# Reading the interface of a minibinder on a PepSY domain-containing protein

We begin with an 80-residue minibinder that lays two strands, a helix and several loops against its target, a PepSY domain-containing protein from Alphaproteobacteria. Every structure and binding effect we discuss is a prediction, not a measurement, and may be mistaken.

The target: MASTPRAVRFGNGSATVDAATIAEGLGMSASDVQPLMRSGELTSRCEVGQDQDAGLTRLTFFLRSRRFRIVVDSSGRILRRSTIDFGERPLPPSLRA

The starting binder: MTVEELKKKEPLKIFKLKRGEYVFIFEKDDEILELIIIDKDGNVWSFDIPKSKIKEDAIEDFDEGSFISLNPKKVKFFKR

Predicted structure:
């Protein structure tokens, strides 16, 4: 709750992301995040930085054709974020995977 | 259409992705960007994206940087 700078927590070989962060990035209600994740409509990807991006983690969330992406440091603070809506057309596989 | 043909049409930006895809960004008008993706096999995807649907650094994110998927790190969503 408080003004913590951490939107992402790391532990046990995984990253845990606040539903509010995902919801805000995708323009949706936070209460919808869990159901959409369970149904597979909302998917995510986790990538690790190398070289000059060492120590950073990049998380990408897709809902339909909307992409929300964040780059976080090792403490879970968001350093960059972006959202793009590709509209109604299907995405090429390389963008969805 | 081909990568070479699109390069000649003065795109605003070109990104070459690690898997061999090209992403071309064209300005279609004051409100619309045209995004054209050509994969290594020549398949084409085209999108007309309103500029209002592009938030923050979304175009720059086509630059893949130095990120790779090393192992499945499980992403867990959570409570507020």

The binder's fourth strand, around F47, covers a hydrophobic patch formed by target F86, L91 and P92. Its second helix meets target R67, R69 and I84, while binder F67 nestles between target V48 and R58. Its fifth strand pairs, backbone to backbone, with target A15 and V17.

We call the best design so far the parent sequence, and build each variant from it.

## K76R and F77W

Binder K76 rests on target S14 and pairs with the A15 backbone, while binder F77 grazes target T16, V17 and M37. In this variant, predicted recognition of the target is about equal to that of the parent sequence, which we keep. Both new residues make only light contact, so the extra bulk seems to find little use.

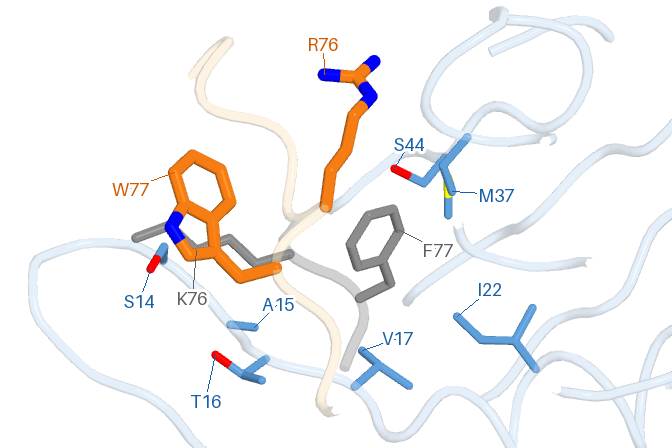
F77W and K76R near target S14 to V17 and M37, with old side chains gray, new ones orange and target residues blue. These views use one predicted model apiece and draw its polar contacts as dashes; some don't hold up in repeat predictions, and the text doesn't count them.

## S46E and A58F

Binder S46 hydrogen-bonds through its backbone to target R89. Binder A58 does likewise to target R67 and lies against I84. We evaluate S46E with A58F, and the result is predicted to be a far looser binder than the parent sequence. No reliable bound arrangement emerges. Phenylalanine may overfill the alanine's space, though we cannot separate the substitutions.

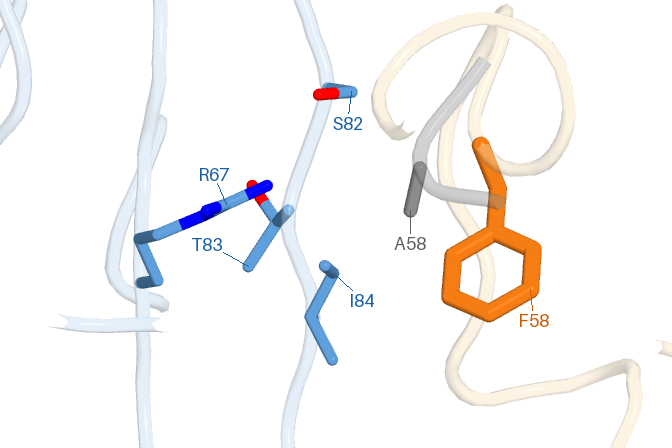
A58F beside target R67, S82, T83 and I84.

## D57W and F67L

Binder D57 skims target R80 to S82, whereas binder F67 is surrounded by target E47, V48, G49, D53, L56, R58 and V71. After these substitutions, we expect a large loss in affinity relative to the parent sequence. The binder cannot be placed with confidence. Leucine may fill the ring's site poorly, or losing aspartate near two target arginines may matter.

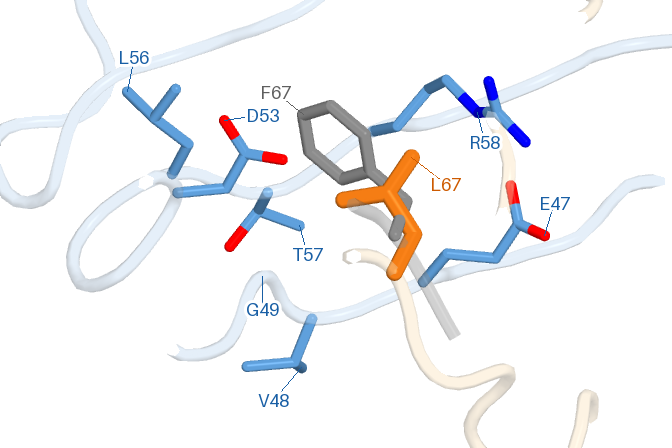
F67L among target E47, V48, D53, L56 and R58.

## K53M

Binder K53, in a loop, lies against target D85, and their backbones share a hydrogen bond. The K53M variant is predicted to be a weaker binder than the parent sequence. Methionine keeps both contacts, but binder I49 and A58 come away from target I84. Perhaps a positive charge beside the aspartate helps seat this whole stretch.

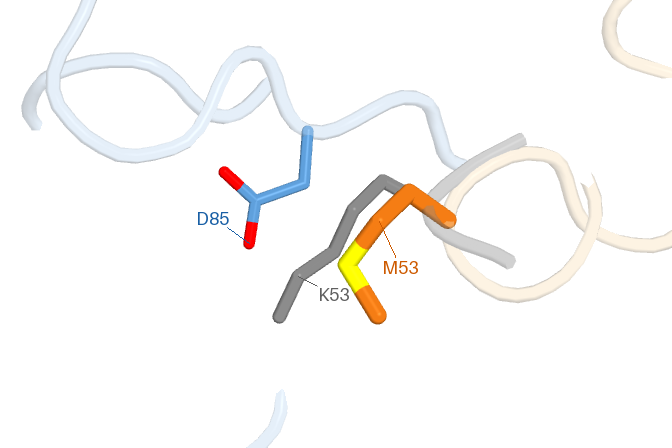
K53M next to target D85.

## R19Q and D57E

Binder R19 sits near the like charge of target R45, and binder D57 brushes target R80 to S82. R19Q with D57E, compared with the parent sequence, produces much looser predicted binding. The model offers no dependable complex, so contacts cannot explain why such mild chemistry costs so much.

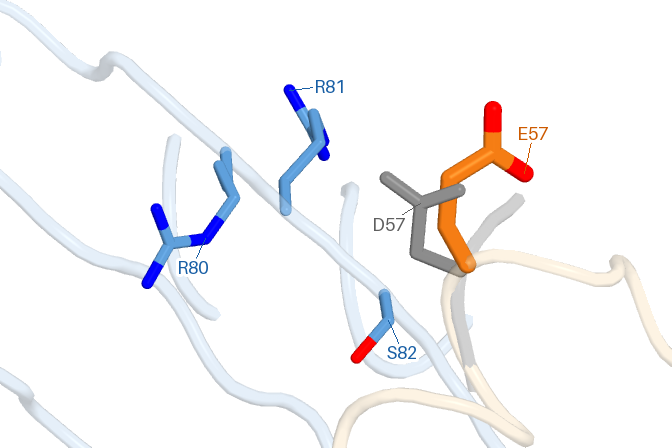
D57E alongside target R80, R81 and S82.

## K79L

Just past the fifth strand, binder K79 only grazes target D18 and A19. We set K79L against the parent sequence, and its predicted binding is superior. Leucine settles against target A19 and Q34, and binder R80 gains a salt bridge to target D18. A nonpolar side chain probably helps seat the tail. We carry K79L forward.

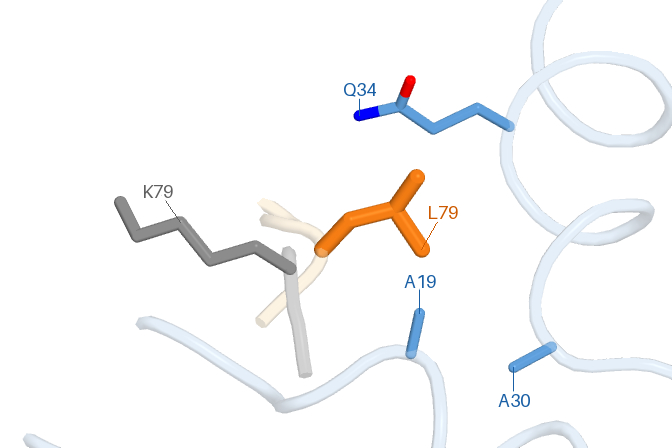
K79L with target A19, A30 and Q34.

## F67I and L70M

Binder F67 fills its site between target V48 and R58, while binder L70 leans on target C46 and V48 and pairs with the C46 backbone. In this variant, predicted recognition is far poorer than in the parent sequence, and the binder's position is uncertain. Both aliphatic replacements for F67 accompany large losses, suggesting that the site prefers a flat ring, although neither is tested alone.

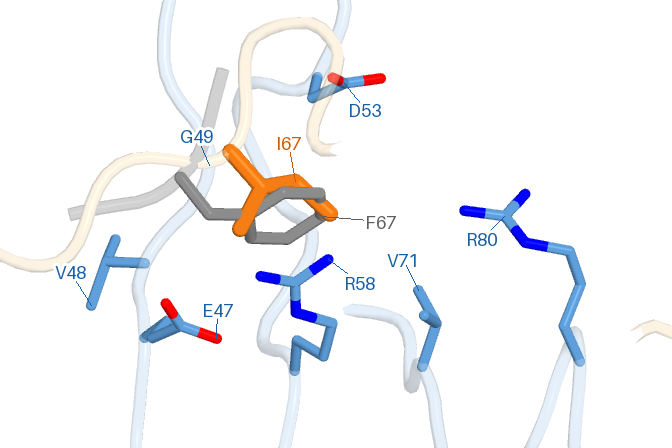
F67I among target E47, V48, D53, R58 and V71.

## F47Q and D61H

Binder F47 covers target F86, R89, L91 and P92. Binder D61 forms a salt bridge with target R67 and hydrogen bonds with R69 and S82. The pair under evaluation gives a looser predicted binder than the parent sequence. Glutamine hardly reaches the patch; histidine keeps the hydrogen bonds and adds packing on target R80 to S82, but loses the salt bridge. Either the missing ring or the missing charge could be responsible.

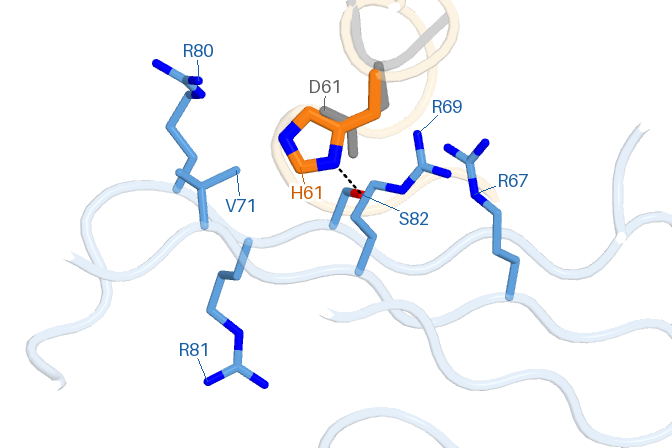
D61H near target R67, R69 and R80 to S82.

## E56G and F78K

Binder E56 makes a salt bridge with target R81. Binder F78 rests on target T16 and pairs with the V17 and A19 backbone. After these substitutions, the binder shows a predicted gain in affinity over the parent sequence, so both go forward.

The contacts do not readily explain this: glycine gives up the salt bridge, and lysine, while keeping the pairing, approaches positively charged target R9. Binder K74 and K76 gain packing on target S14 and T16, so the strand may sit better.

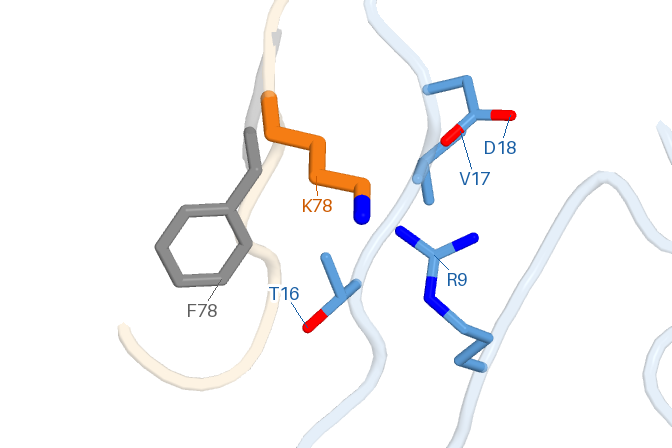
F78K near target R9, T16, V17 and D18.

## D57I and E64G

Binder D57 lightly touches target R81 and S82, and the backbone of binder E64 hydrogen-bonds to target R58. This variant is predicted to be a much weaker binder than the parent sequence, with no trustworthy placement. Glycine may loosen the loop leading to binder F67. Notice also that tryptophan, glutamate and isoleucine at binder position 57 all accompany large losses, so aspartate may support the local shape.

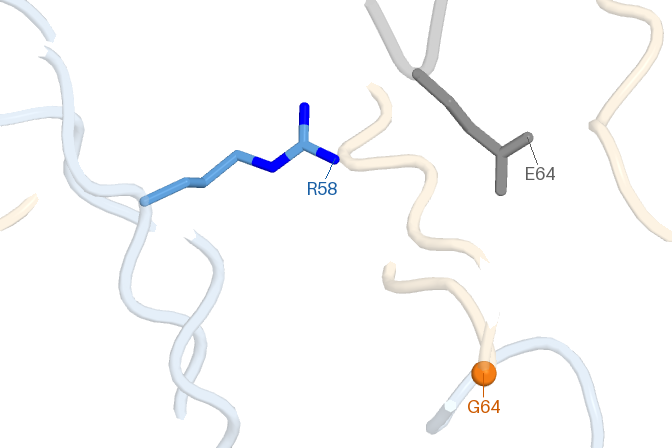
E64G near target R58, with the variant laid onto the earlier design's pose.

## A58G and I68L

Binder A58 contacts target R67 and I84, while binder I68 pairs with the backbone of target V48 and rests on Q50. Compared with the parent sequence, these substitutions produce looser modelled binding. Leucine keeps the isoleucine's contacts, but glycine trades the alanine's for a backbone hydrogen bond to target S82. Removing the methyl group plausibly costs packing and helix stability, though leucine may contribute.

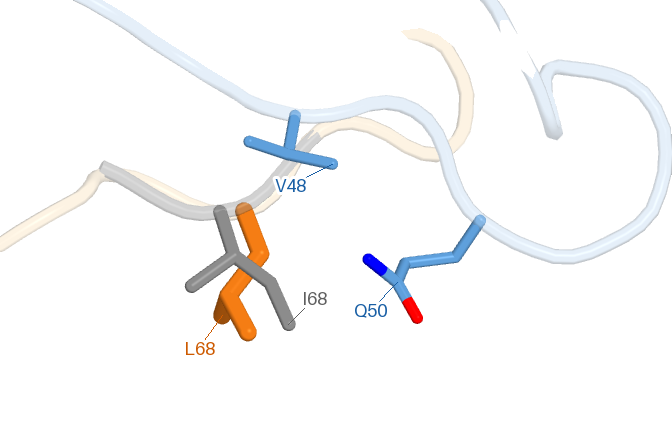
I68L beside target V48 and Q50.

## G56K and D63Q

These loop residues are peripheral: binder G56 skims target R81 and S82, and binder D63 skims target R58. Set against the parent sequence, the variant's predicted binding is far inferior, and no convincing complex forms. Both substitutions make the binder more positive near target arginines, so repulsion is one possible cause.

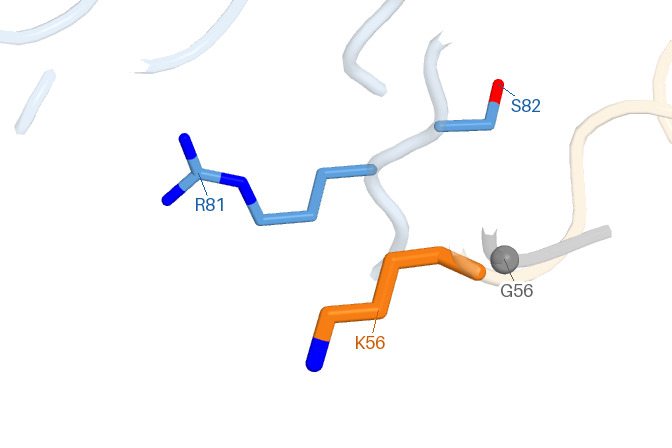
G56K near target R81 and S82.

## K55Q and A58V

Binder K55 lies on target T83 and pairs with its backbone; binder A58 meets target R67 and I84. In this variant, computed recognition is much poorer than in the parent sequence. Glutamine retains only the pairing, and valine presses on target S82 and I84 without the bond to R67. Larger and smaller residues at binder position 58 both accompany losses, hinting that alanine fits best, though each comes with a second substitution.

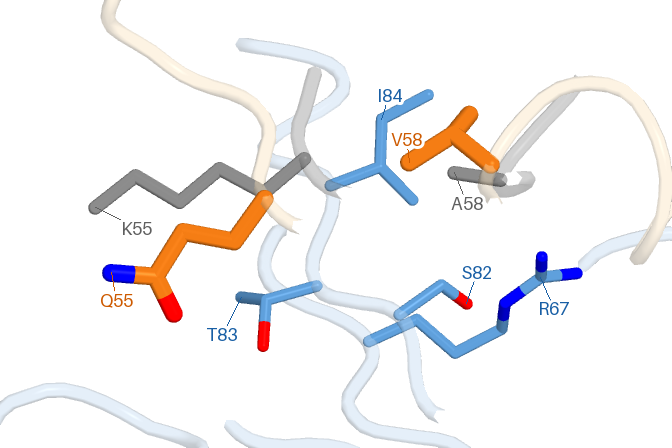
A58V and K55Q with target R67 and S82 to I84.

## S46V and F47Y

Back on the fourth strand, binder S46 bonds through its backbone to target R89, and binder F47 covers the hydrophobic patch. Evaluating this pair, we get a tighter predicted binder than the parent sequence, and we keep both.

Valine preserves the backbone bond. Tyrosine retains the ring's contacts and adds packing and a hydrogen bond to the backbone of target P90. Nearby, binder L17 and E21 reach target L95, and binder R19 bonds to target S94. The hydroxyl is an attractive explanation, but valine's preference for strands may also help.

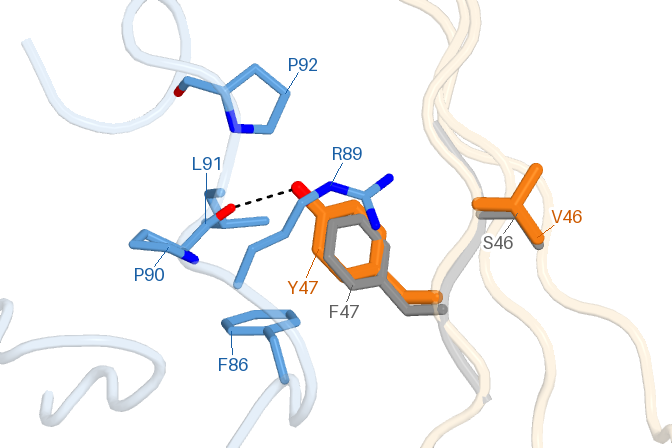
F47Y and S46V against target F86 and R89 to P92.

## I68Y

In the current parent sequence, binder I68 only brushes target V48. After I68Y, the binder shows a predicted loss in affinity. Tyrosine pairs with the backbone of target V48 and rests on Q50, while binder S66 loses its own packing there. The ring may displace its neighbour, but the contacts give no clear answer.

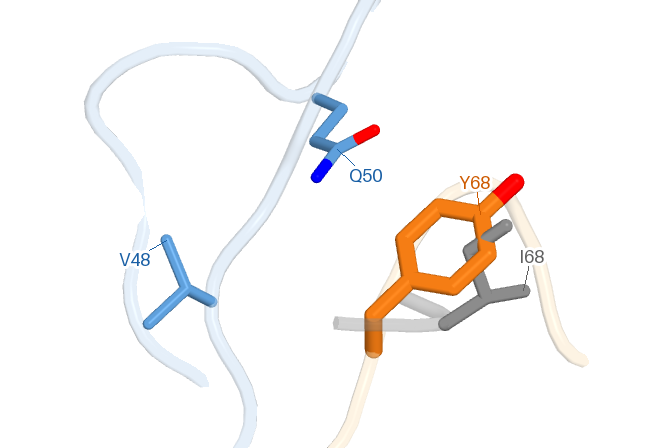
I68Y beside target V48 and Q50.

## L70F

Binder L70 now makes only glancing contact with target C46 and E47. The L70F variant is modelled as a weaker binder than the parent sequence. Phenylalanine lies against target C46 and V48 and gains a backbone bond, yet the recently acquired contacts with target S94 and L95 disappear. A local gain may be shifting the binder at a cost elsewhere.

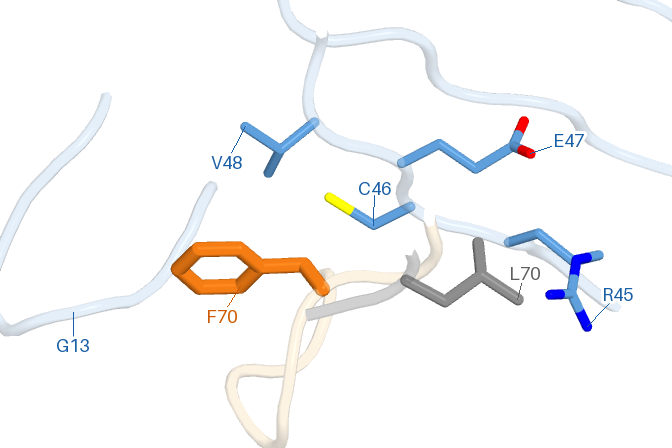
L70F near target G13 and R45 to V48.

## N71P

Binder N71 sits in a loop with no consistent target contact. N71P, compared with the parent sequence, produces roughly equivalent predicted binding and is not kept. Proline also stays clear of the target, and the loop apparently tolerates its rigidity.

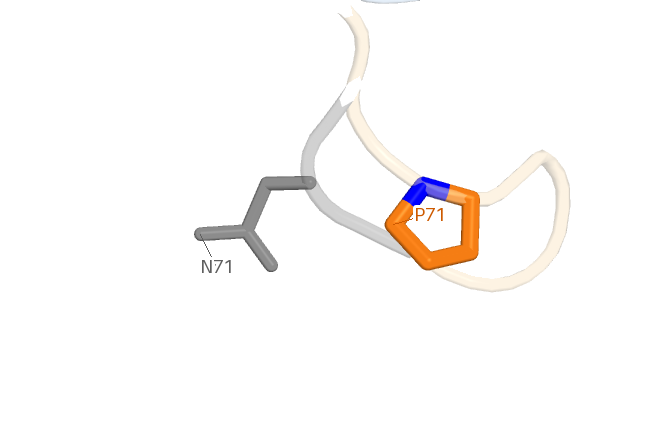
N71P, with the old binder laid onto the new pose and no target residue close enough to draw.

## K76F and R80D

Binder K76 pairs with the backbone of target A15 and V17, and binder R80 forms its salt bridge with target D18. Set against the parent sequence, this variant's predicted binding is essentially indistinguishable, so the parent stands. Phenylalanine keeps the pairing and adds contact with target S14; aspartate loses the bridge and just grazes target A20. The effects may cancel, or both may be small.

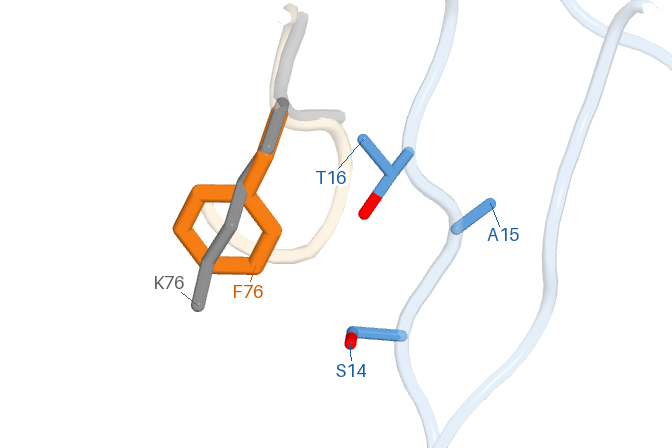
K76F alongside target S14, A15 and T16.

## S46V, F47Y, E56G, F78K and K79L together

Our best design carries these five substitutions and is predicted to bind far better than the start, with a confidently modelled interface.

Its sequence: MTVEELKKKEPLKIFKLKRGEYVFIFEKDDEILELIIIDKDGNVWVYDIPKSKIKGDAIEDFDEGSFISLNPKKVKFKLR

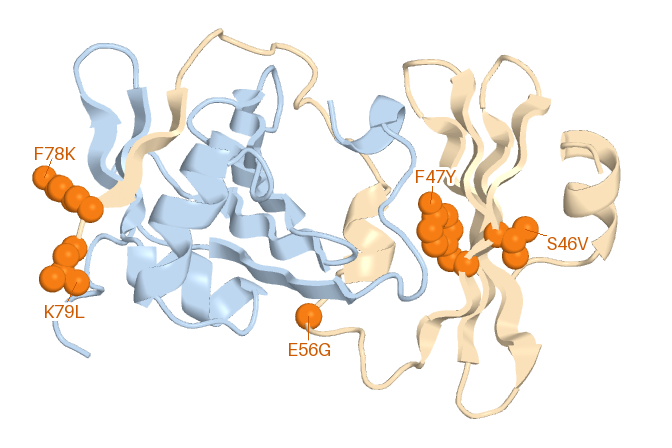
The whole final complex, with the target pale blue, the binder pale orange and side chains that differ from the start as orange spheres.

So what does this target want? The predictions favor two aromatic anchors on the binder: tyrosine at 47, with valine beside it, on the target patch from F86 to P92, and phenylalanine at 67, between target V48 and R58. Between these anchors, they favor lysine at 53 beside target D85, a small alanine at 58 against target I84, and aspartate at 61 facing target R67. Of these preferences, only the lysine is tested alone.

The binder's fifth strand holds mainly through its backbone and accepts varied side chains. Lysine at 78 is favored together with glycine at 56, and so is leucine at 79, although its packing does not persist in the final model.

The predictions argue against large rings at binder positions 68 and 70 and, less certainly, against replacing binder D57, D63 or E64 near the target's arginines. They favor substitutions that suit the whole interface, because a residue can gain contacts while predicted binding falls.